# Reading an antibody's interface with a hepatocyte growth factor kringle domain

The target was a kringle domain of human hepatocyte growth factor: CIQGQGEGYRGTVNTIWNGIPCQRWDSQYPHEHDMTPENFKCKDLRENYCRNPDGSESPWCFTTDPNIRVGYCSQIPNC

The starting antibody Fv, with its heavy (HC) and light (LC) chains each numbered sequentially, was: VH: QVQLVQSGAEVKKPGASVKVSCKASGYTFIRNNMHWVRQAPGQGLEWMGYIIIEPDKAKYNEKFKGKATMTSDTSASTAYMELSSLRSDDTAVYYCARSDMWDYILDYWGQGTTVTVSS VL: DIVMTQSPSTLSASVGDRVTITCKASQSVYKDLAWYQQKPGKAPKLLISDASNLQSGVPSRFSGSGSGTEFTLTISSLQPDDFATYFCQQTRRTPLTFGQGTKLEIK

Here is the predicted structure of the unmutated complex.
Amino acid sequence: CIQGQGEGYRGTVNTIWNGIPCQRWDSQYPHEHDMTPENFKCKDLRENYCRNPDGSESPWCFTTDPNIRVGYCSQIPNC
Amino acid sequence: QVQLVQSGAEVKKPGASVKVSCKASGYTFIRNNMHWVRQAPGQGLEWMGYIIIEPDKAKYNEKFKGKATMTSDTSASTAYMELSSLRSDDTAVYYCARSDMWDYILDYWGQGTTVTVSS
Amino acid sequence: DIVMTQSPSTLSASVGDRVTITCKASQSVYKDLAWYQQKPGKAPKLLISDASNLQSGVPSRFSGSGSGTEFTLTISSLQPDDFATYFCQQTRRTPLTFGQGTKLEIK
Repeated sequence: CIQGQGEGYRGTVNTIWNGIPCQRWDSQYPHEHDMTPENFKCKDLRENYCRNPDGSESPWCFTTDPNIRVGYCSQIPNC
Repeated sequence: QVQLVQSGAEVKKPGASVKVSCKASGYTFIRNNMHWVRQAPGQGLEWMGYIIIEPDKAKYNEKFKGKATMTSDTSASTAYMELSSLRSDDTAVYYCARSDMWDYILDYWGQGTTVTVSS
Repeated sequence: DIVMTQSPSTLSASVGDRVTITCKASQSVYKDLAWYQQKPGKAPKLLISDASNLQSGVPSRFSGSGSGTEFTLTISSLQPDDFATYFCQQTRRTPLTFGQGTKLEIK
């Protein structure tokens, strides 16, 4: 579950709100980005799990759909 | 209200350097990236690179590596860009602009700083 | 590098006209395209993100469409405030690149 904006979320939900699978944080395909585990070591950017490393409104991820760069994981319930 | 306020116009001679500042307000400074874009007189826009404020890491357009150095001061909510070994073709307006850390969309821009390099 | 090419370079139009500006990418950028408006002596202003998402505070007469390599910005009924230079920008890959601009002038 999410407390606040989910900056502390460490669960394993790996799809955005509409079911599209998340891109892995250590991958640059399909989307190039700098939110990598190497650059953000204390943010638990493991696998393709939804996270909030930047203080957004809720946990999010880059998506595996090349037409949709990012999506919120708003299906994760509040605590 | 998000606002980016840049330092004033600069006139420099060739070979000098200049450091342009961009002071941010109205948002949490470390939660966005700061980009720099130049516009030579009568020309279009050219992306120079950006800095990730925390963990303080810059990424440059290859064209400007060695020319531009991008830094920030989190305590002052200010980003900087230094241009070294100035030449006349460095004459341009230099804009700071912010993006989210997760995209490259430039949603707020500073007013621009005119740098003129003349002999 | 992804080259962005705008057409036309200059467009003359009258208040009330429907105008369309085209932006073409040298390779697919999917939907990663932004449009900016710049008035003389001013910084660019973001109008549209992700090809079609209108920014808050931007009049609804502005719209964007397209994907892949071809994109359009449309102003459905031109107003006096709309005379400016318009830039597209691909946001897909670094280095980020802009189109050369389209200057929209009063006829």

All structures and outcomes here came from prediction, not from measurement.

## The heavy-chain loops and their light-chain neighbors

The first mutant, HC R31Q/M101N, was compared with the starting design, and its predicted binding was about the same. HC Q31, like the arginine before it, only grazed target D54 and G55. In CDR-H3, HC M101 had rested against target M35 and F40, whereas the shorter, polar asparagine kept only M35. A new salt bridge between HC K57 and target E38 may have offset that loss. The starting design remained the running best.

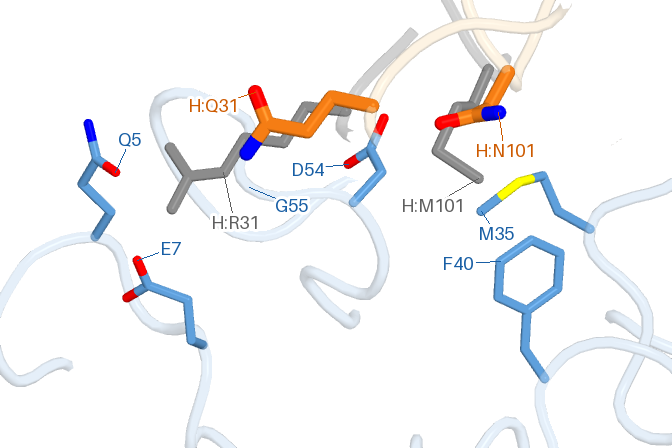
HC M101N and R31Q, with old side chains in gray, new ones in orange, and target residues including M35, F40, D54 and G55 in blue. In every panel, a dashed line is a polar contact in that particular model; the text counts only contacts that most of the models share.

The binder bearing HC D100K/W102Y far outperformed the running best in the predictions. Tyrosine did what tryptophan had done, packing against the target's strand residues W60, F62 and V70 and making a backbone hydrogen bond to target R69. HC position 100 had no steady contact before or after, while HC R31 gained packing against target D54. These contacts hardly explained so large a gain. The smaller ring may have fitted better, or replacing a negative charge with a positive one may have suited the site's acidic residues. Neither substitution was tested alone, and both were carried forward.

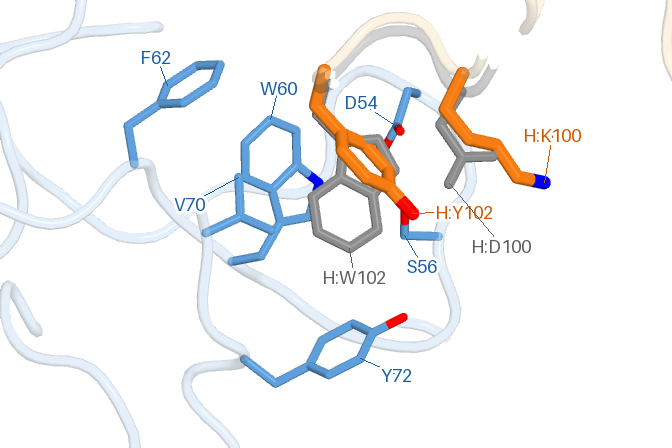
HC W102Y and D100K, shown with target D54, S56, W60, F62, V70 and Y72.

HC M101K/LC K31L was predicted to be roughly neutral for affinity. HC K101 preserved the packing against target M35 and F40, plausibly because lysine has a long hydrocarbon stem beneath its charge. LC L31 only brushed target N67, against which LC K31 had packed. Elsewhere, HC Y104 gained a hydrogen bond to target D34, and HC R31 lost its packing against target D54. Neither substitution was kept.

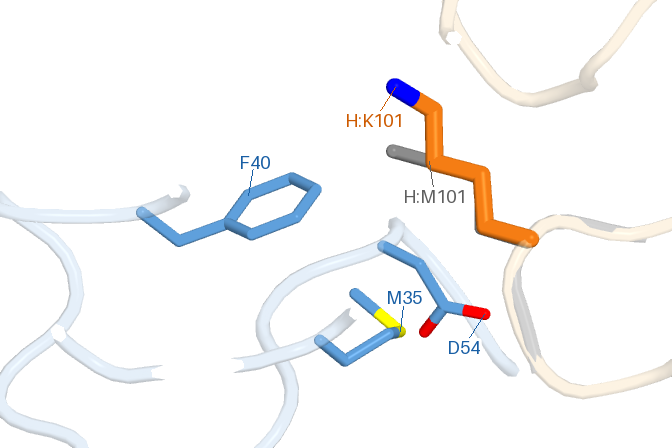
HC M101K beside target M35, F40 and D54.

According to the model, HC Y102F/LC Y30M lowered affinity relative to the running best. Phenylalanine, which lacks tyrosine's hydroxyl, retained the contacts with target W60, F62, V70 and R69, and LC M30 still lay against target P66. Other residues shifted: HC K57 traded its hydrogen bond to target N39 for packing, HC I52 moved from target D34 to F40, and HC R31 approached the like-charged target K43. The contacts did not reveal which lost tyrosine mattered, and both were retained.

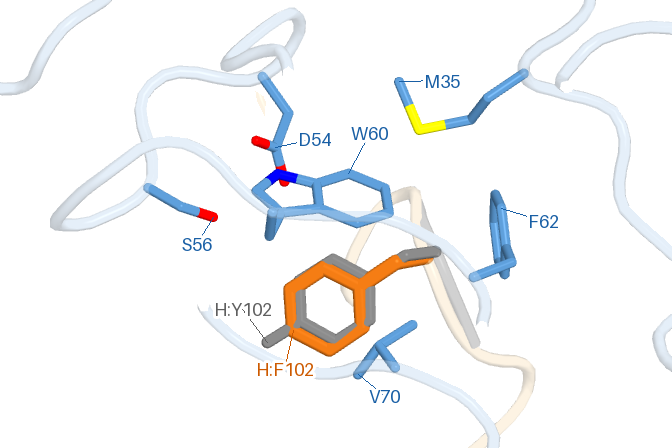
HC Y102F among target residues including W60, F62 and V70.

For predicted binding, HC M101V/LC R93K made little difference and was not adopted. HC V101 packed against target M35 and D54 instead of M35 and F40. LC K93 gave up arginine's salt bridge to target E32, leaving only a glancing contact. The tie suggested that this bridge was dispensable here, although the partner substitution could have masked a cost.

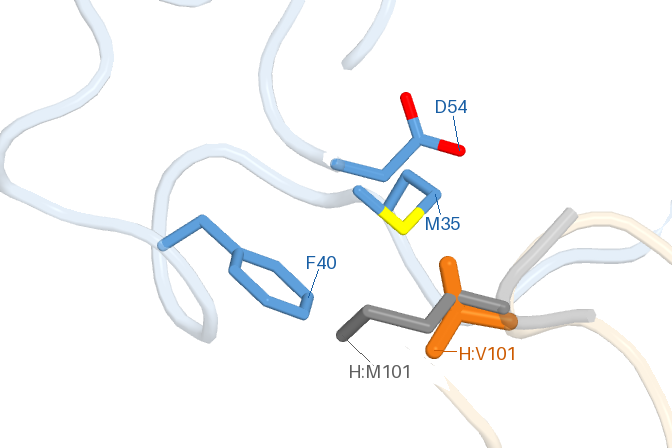
HC M101V with target M35, F40 and D54.

## CDR-L3, CDR-H2 and the target loop from E32 to F40

Set against the running best, HC K57L/LC N53T/LC T94R was judged slightly better in modelled binding. LC T94 had hydrogen-bonded to target E32 through both backbone and side chain. The longer, positively charged arginine instead formed a salt bridge with target D34, while LC R93 added packing against target E32. HC L57 replaced a hydrogen bond to target N39 with packing, and LC position 53 made no steady contact either way. HC Y50 and I52 stopped packing against target D34, perhaps limiting the gain. The new charge pair was a plausible contributor, but all three substitutions entered the running best together.

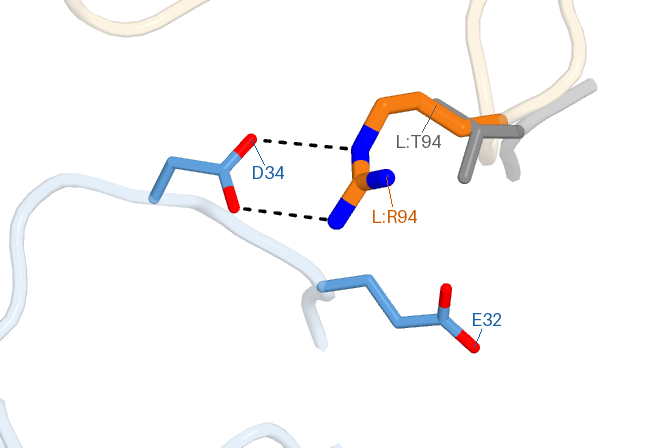
LC T94R alongside target E32 and D34.

The mutant carrying HC I53P/E54A/D103S fell far below the running best in predicted binding and was discarded. Direct contacts explained little: before and after, HC position 53 had no steady partner, HC 54 skimmed target F40, and HC 103 skimmed target R69. However, packing disappeared between HC P55 and target F40, HC L57 and target N39, and LC K31 and target N67. Proline restricts the backbone, so a second one so near HC P55 may have reshaped CDR-H2. Residues with little contact of their own can still position their neighbors.

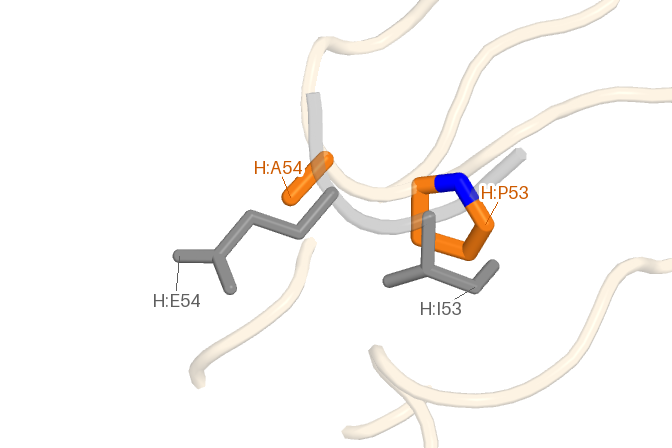
HC E54A and I53P, with no target residue near enough to be drawn.

## CDR-H3 and the target's aromatic patch

HC M101K/Y102M was classed as about neutral for predicted affinity and was not kept. HC K101 matched methionine's packing against target M35, F40 and D54. HC M102 lost target F62 but held W60, V70 and the backbone bond to R69. At target D34, a hydrogen bond from HC Y104 appeared and the salt bridge from HC K59 disappeared. A flexible hydrophobic chain could apparently stand in for the ring in this setting.

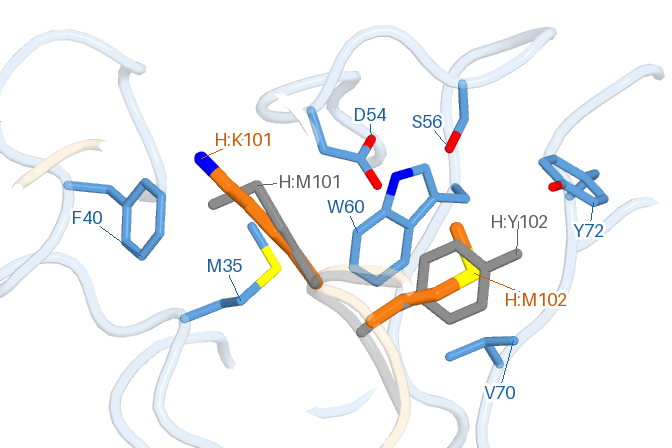
HC Y102M and M101K with target residues including M35, F40, W60 and V70.

The model indicated that HC R31G/HC Y102W/LC R94T weakened binding, so the running best stood. HC G31, having no side chain, lost arginine's salt bridge to target E7 and its packing against target D54 and G55. LC T94 exchanged the bridge to target D34 for hydrogen bonds to target E32, on which LC R93 lost its hold. HC W102 kept tyrosine's contacts and added target S56 and Y72, but the broader coverage seemingly could not make up for the losses.

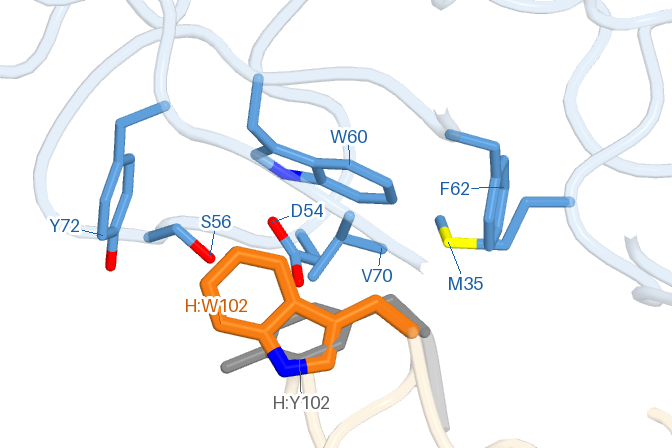
HC Y102W amid target residues including S56, W60, F62, V70 and Y72.

For computed binding, HC Y102I/Y104E was strongly detrimental, and the pair was dropped. HC I102 lost target F62 while keeping W60, V70 and R69. Methionine had done the same in a mutant that tied, so that loss alone was a poor explanation. HC Y104 had lightly touched target E32, H33, D34 and R69, whereas glutamate grazed only R69, and LC K31 also came away from target N67. A negative charge near two target carboxylates may have been unfavorable, or isoleucine's branching may have fitted poorly.

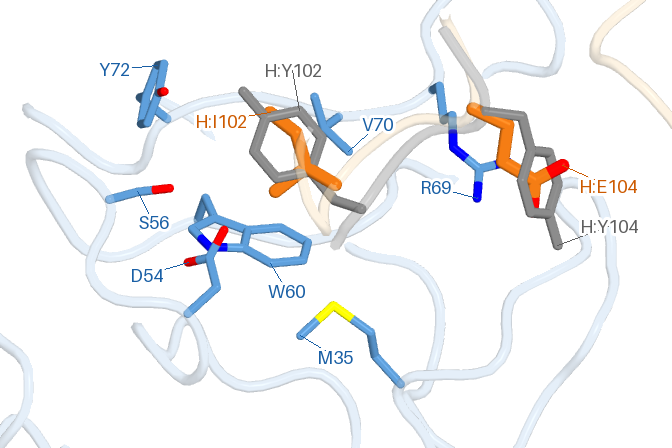
HC Y102I and Y104E with target residues including W60, R69 and V70.

When HC Y102T/LC K31T was weighed against the running best, its predicted binding was worse. The small HC T102 kept target W60 and the backbone bond to R69 but no longer reached F62 or V70. LC T31 made only faint contact with target N67, much as leucine had in an earlier tie, so the uncovered hydrophobic patch seemed the likelier cause. HC Y50 and Y104 gained contacts with target D34, but the mutant was not retained.

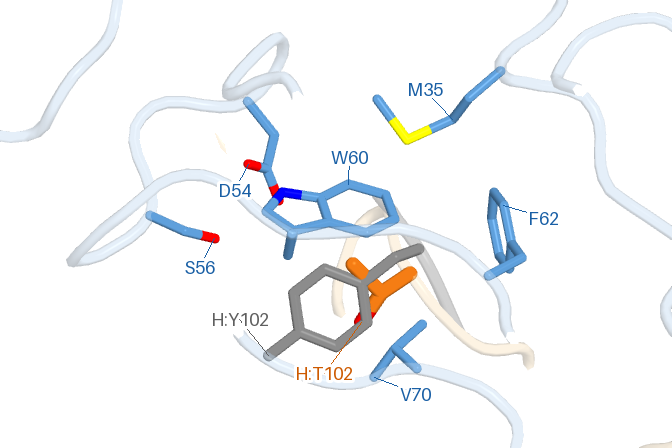
HC Y102T shown with target M35, D54, S56, W60, F62 and V70.

## CDR-L3 and the surrounding loops

The binder with HC Y50R/LC R92Y was predicted to underperform the running best and was set aside. LC R92 had hydrogen-bonded to the backbones of target P30 and P66, a job suited to arginine's several donor groups, and tyrosine made neither bond. HC R50 replaced a hydrogen bond to target D34 with packing and a salt bridge, but HC K59 lost those same interactions, and LC R93 lost its bridge to target E32. With LC R94 already at target D34, another positive charge may simply have competed for it.

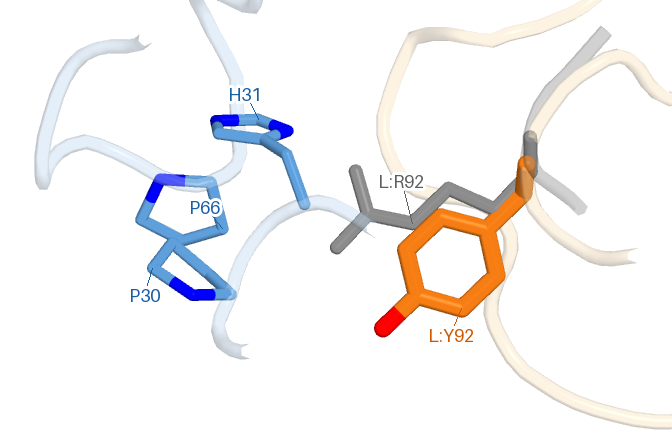
LC R92Y next to target P30, H31 and P66.

HC D103G/LC K31R/LC R94T was rated as probably reducing predicted affinity, and the running best was unchanged. LC T94 again swapped the salt bridge with target D34 for hydrogen bonds to target E32. LC R31 preserved lysine's charge but not its packing against target N67, and HC G103, like aspartate, scarcely met target R69. HC L57, HC K59 and LC R93 each lost packing too. The result was consistent with a preference for LC R94, without isolating it.

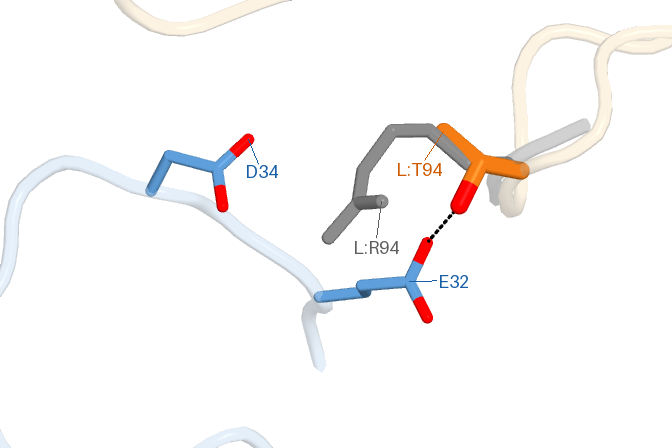
LC R94T with target E32 and D34.

## The heavy-chain loops around target F40 and D54

In the model, HC P55V/M101L/Y102W left affinity about where it was, and none of the three was kept. HC V55 lay against target F40 as proline had. HC L101 held target M35 but lost F40 and D54, while HC W102 again added target S56 and Y72. Gains and losses may have cancelled. Because tryptophan returned without an overall penalty, this mutant cautioned against crediting the earlier large improvement to tyrosine alone.

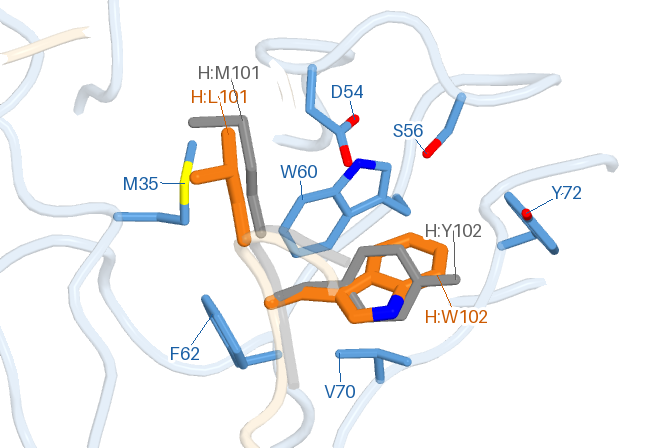
HC Y102W and M101L with target residues including M35, S56, W60, F62 and Y72.

For predicted binding, HC R31T/LC R93H was detrimental and was not carried forward. HC T31 kept its packing against target D54 but lost G55 and the salt bridge to E7. LC H93 still packed against target E32, with a hydrogen bond replacing the salt bridge, and LC R94 picked up a bridge to that glutamate. LC K31 lost its packing against target N67. Since an earlier mutant had tolerated losing the LC R93 bridge, the heavy-chain change was a reasonable suspect. HC R31Q had also been tolerated, but at a stage when that arginine hardly engaged the target.

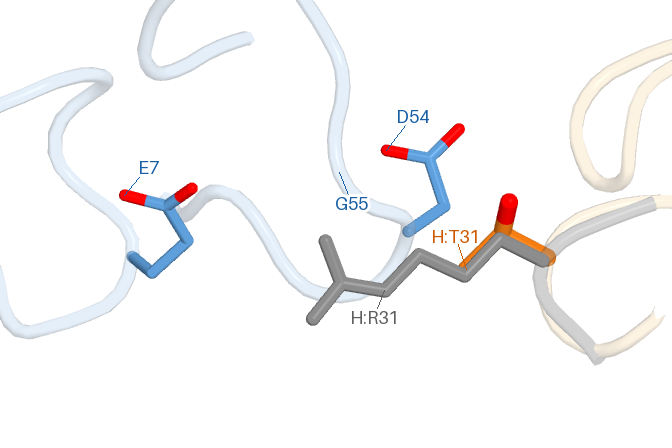
HC R31T near target E7, D54 and G55.

HC P55I/M101I was assessed against the running best, and its computed binding was slightly better. HC I55 kept proline's contact with target F40 and added N39, which HC L57 relinquished. HC I101 packed against target M35, F40 and D54, just as methionine had. HC Y50 and I52 regained packing against target D34 as HC K59 lost it, and HC R31 left target G55 and neared the like-charged target K43. The isoleucines may have fitted the nonpolar surface around target F40 a little more snugly. Both were carried forward.

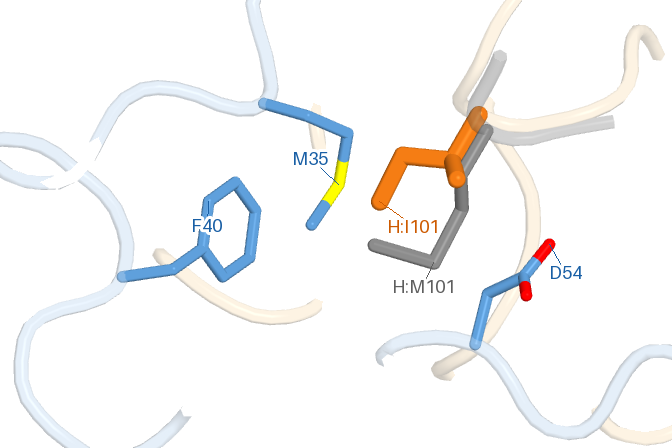
HC M101I beside target M35, F40 and D54.

## The whole interface

The best design overall combined HC P55I/K57L/D100K/M101I/W102Y with LC N53T/T94R. It was predicted to bind far better than the starting design, with a confidently modelled interface. Its sequence was: VH: QVQLVQSGAEVKKPGASVKVSCKASGYTFIRNNMHWVRQAPGQGLEWMGYIIIEIDLAKYNEKFKGKATMTSDTSASTAYMELSSLRSDDTAVYYCARSKIYDYILDYWGQGTTVTVSS VL: DIVMTQSPSTLSASVGDRVTITCKASQSVYKDLAWYQQKPGKAPKLLISDASTLQSGVPSRFSGSGSGTEFTLTISSLQPDDFATYFCQQTRRRPLTFGQGTKLEIK

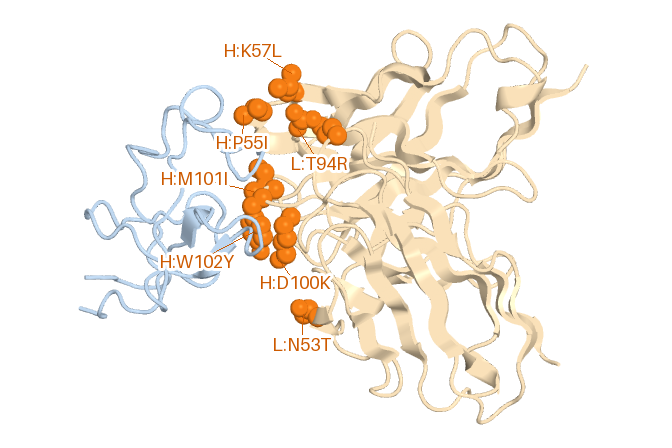
The final complex, with the target in pale blue, the binder in pale orange and side chains that differ from the start as orange spheres.

The predictions favored a large side chain at HC 102 over target W60, F62 and V70, with a backbone hydrogen bond to target R69. Tyrosine there, together with HC K100, gave the largest gain, although methionine and tryptophan each appeared in a tie. Around target M35 and F40, isoleucines at HC 55 and 101 were slightly favored as a pair, and HC 101 tolerated varied chemistry.

On the polar side, the favored design met target D34 with HC Y50, HC K59 and LC R94, target E32 with LC R93, and the backbones of target P30 and P66 with LC R92. It also kept HC R31 against target D54, LC Y30 and K31 at target P66 and N67, and HC E54 paired with target K43.

The predictions argued against isoleucine or threonine at HC 102, glutamate at HC 104, proline at HC 53, short residues at HC 31, arginine at HC 50, and replacing HC E54, HC D103 or LC R92, as well as HC Y102F combined with LC Y30M. Each warning came from mutants with several substitutions, so none established the cost of a single change.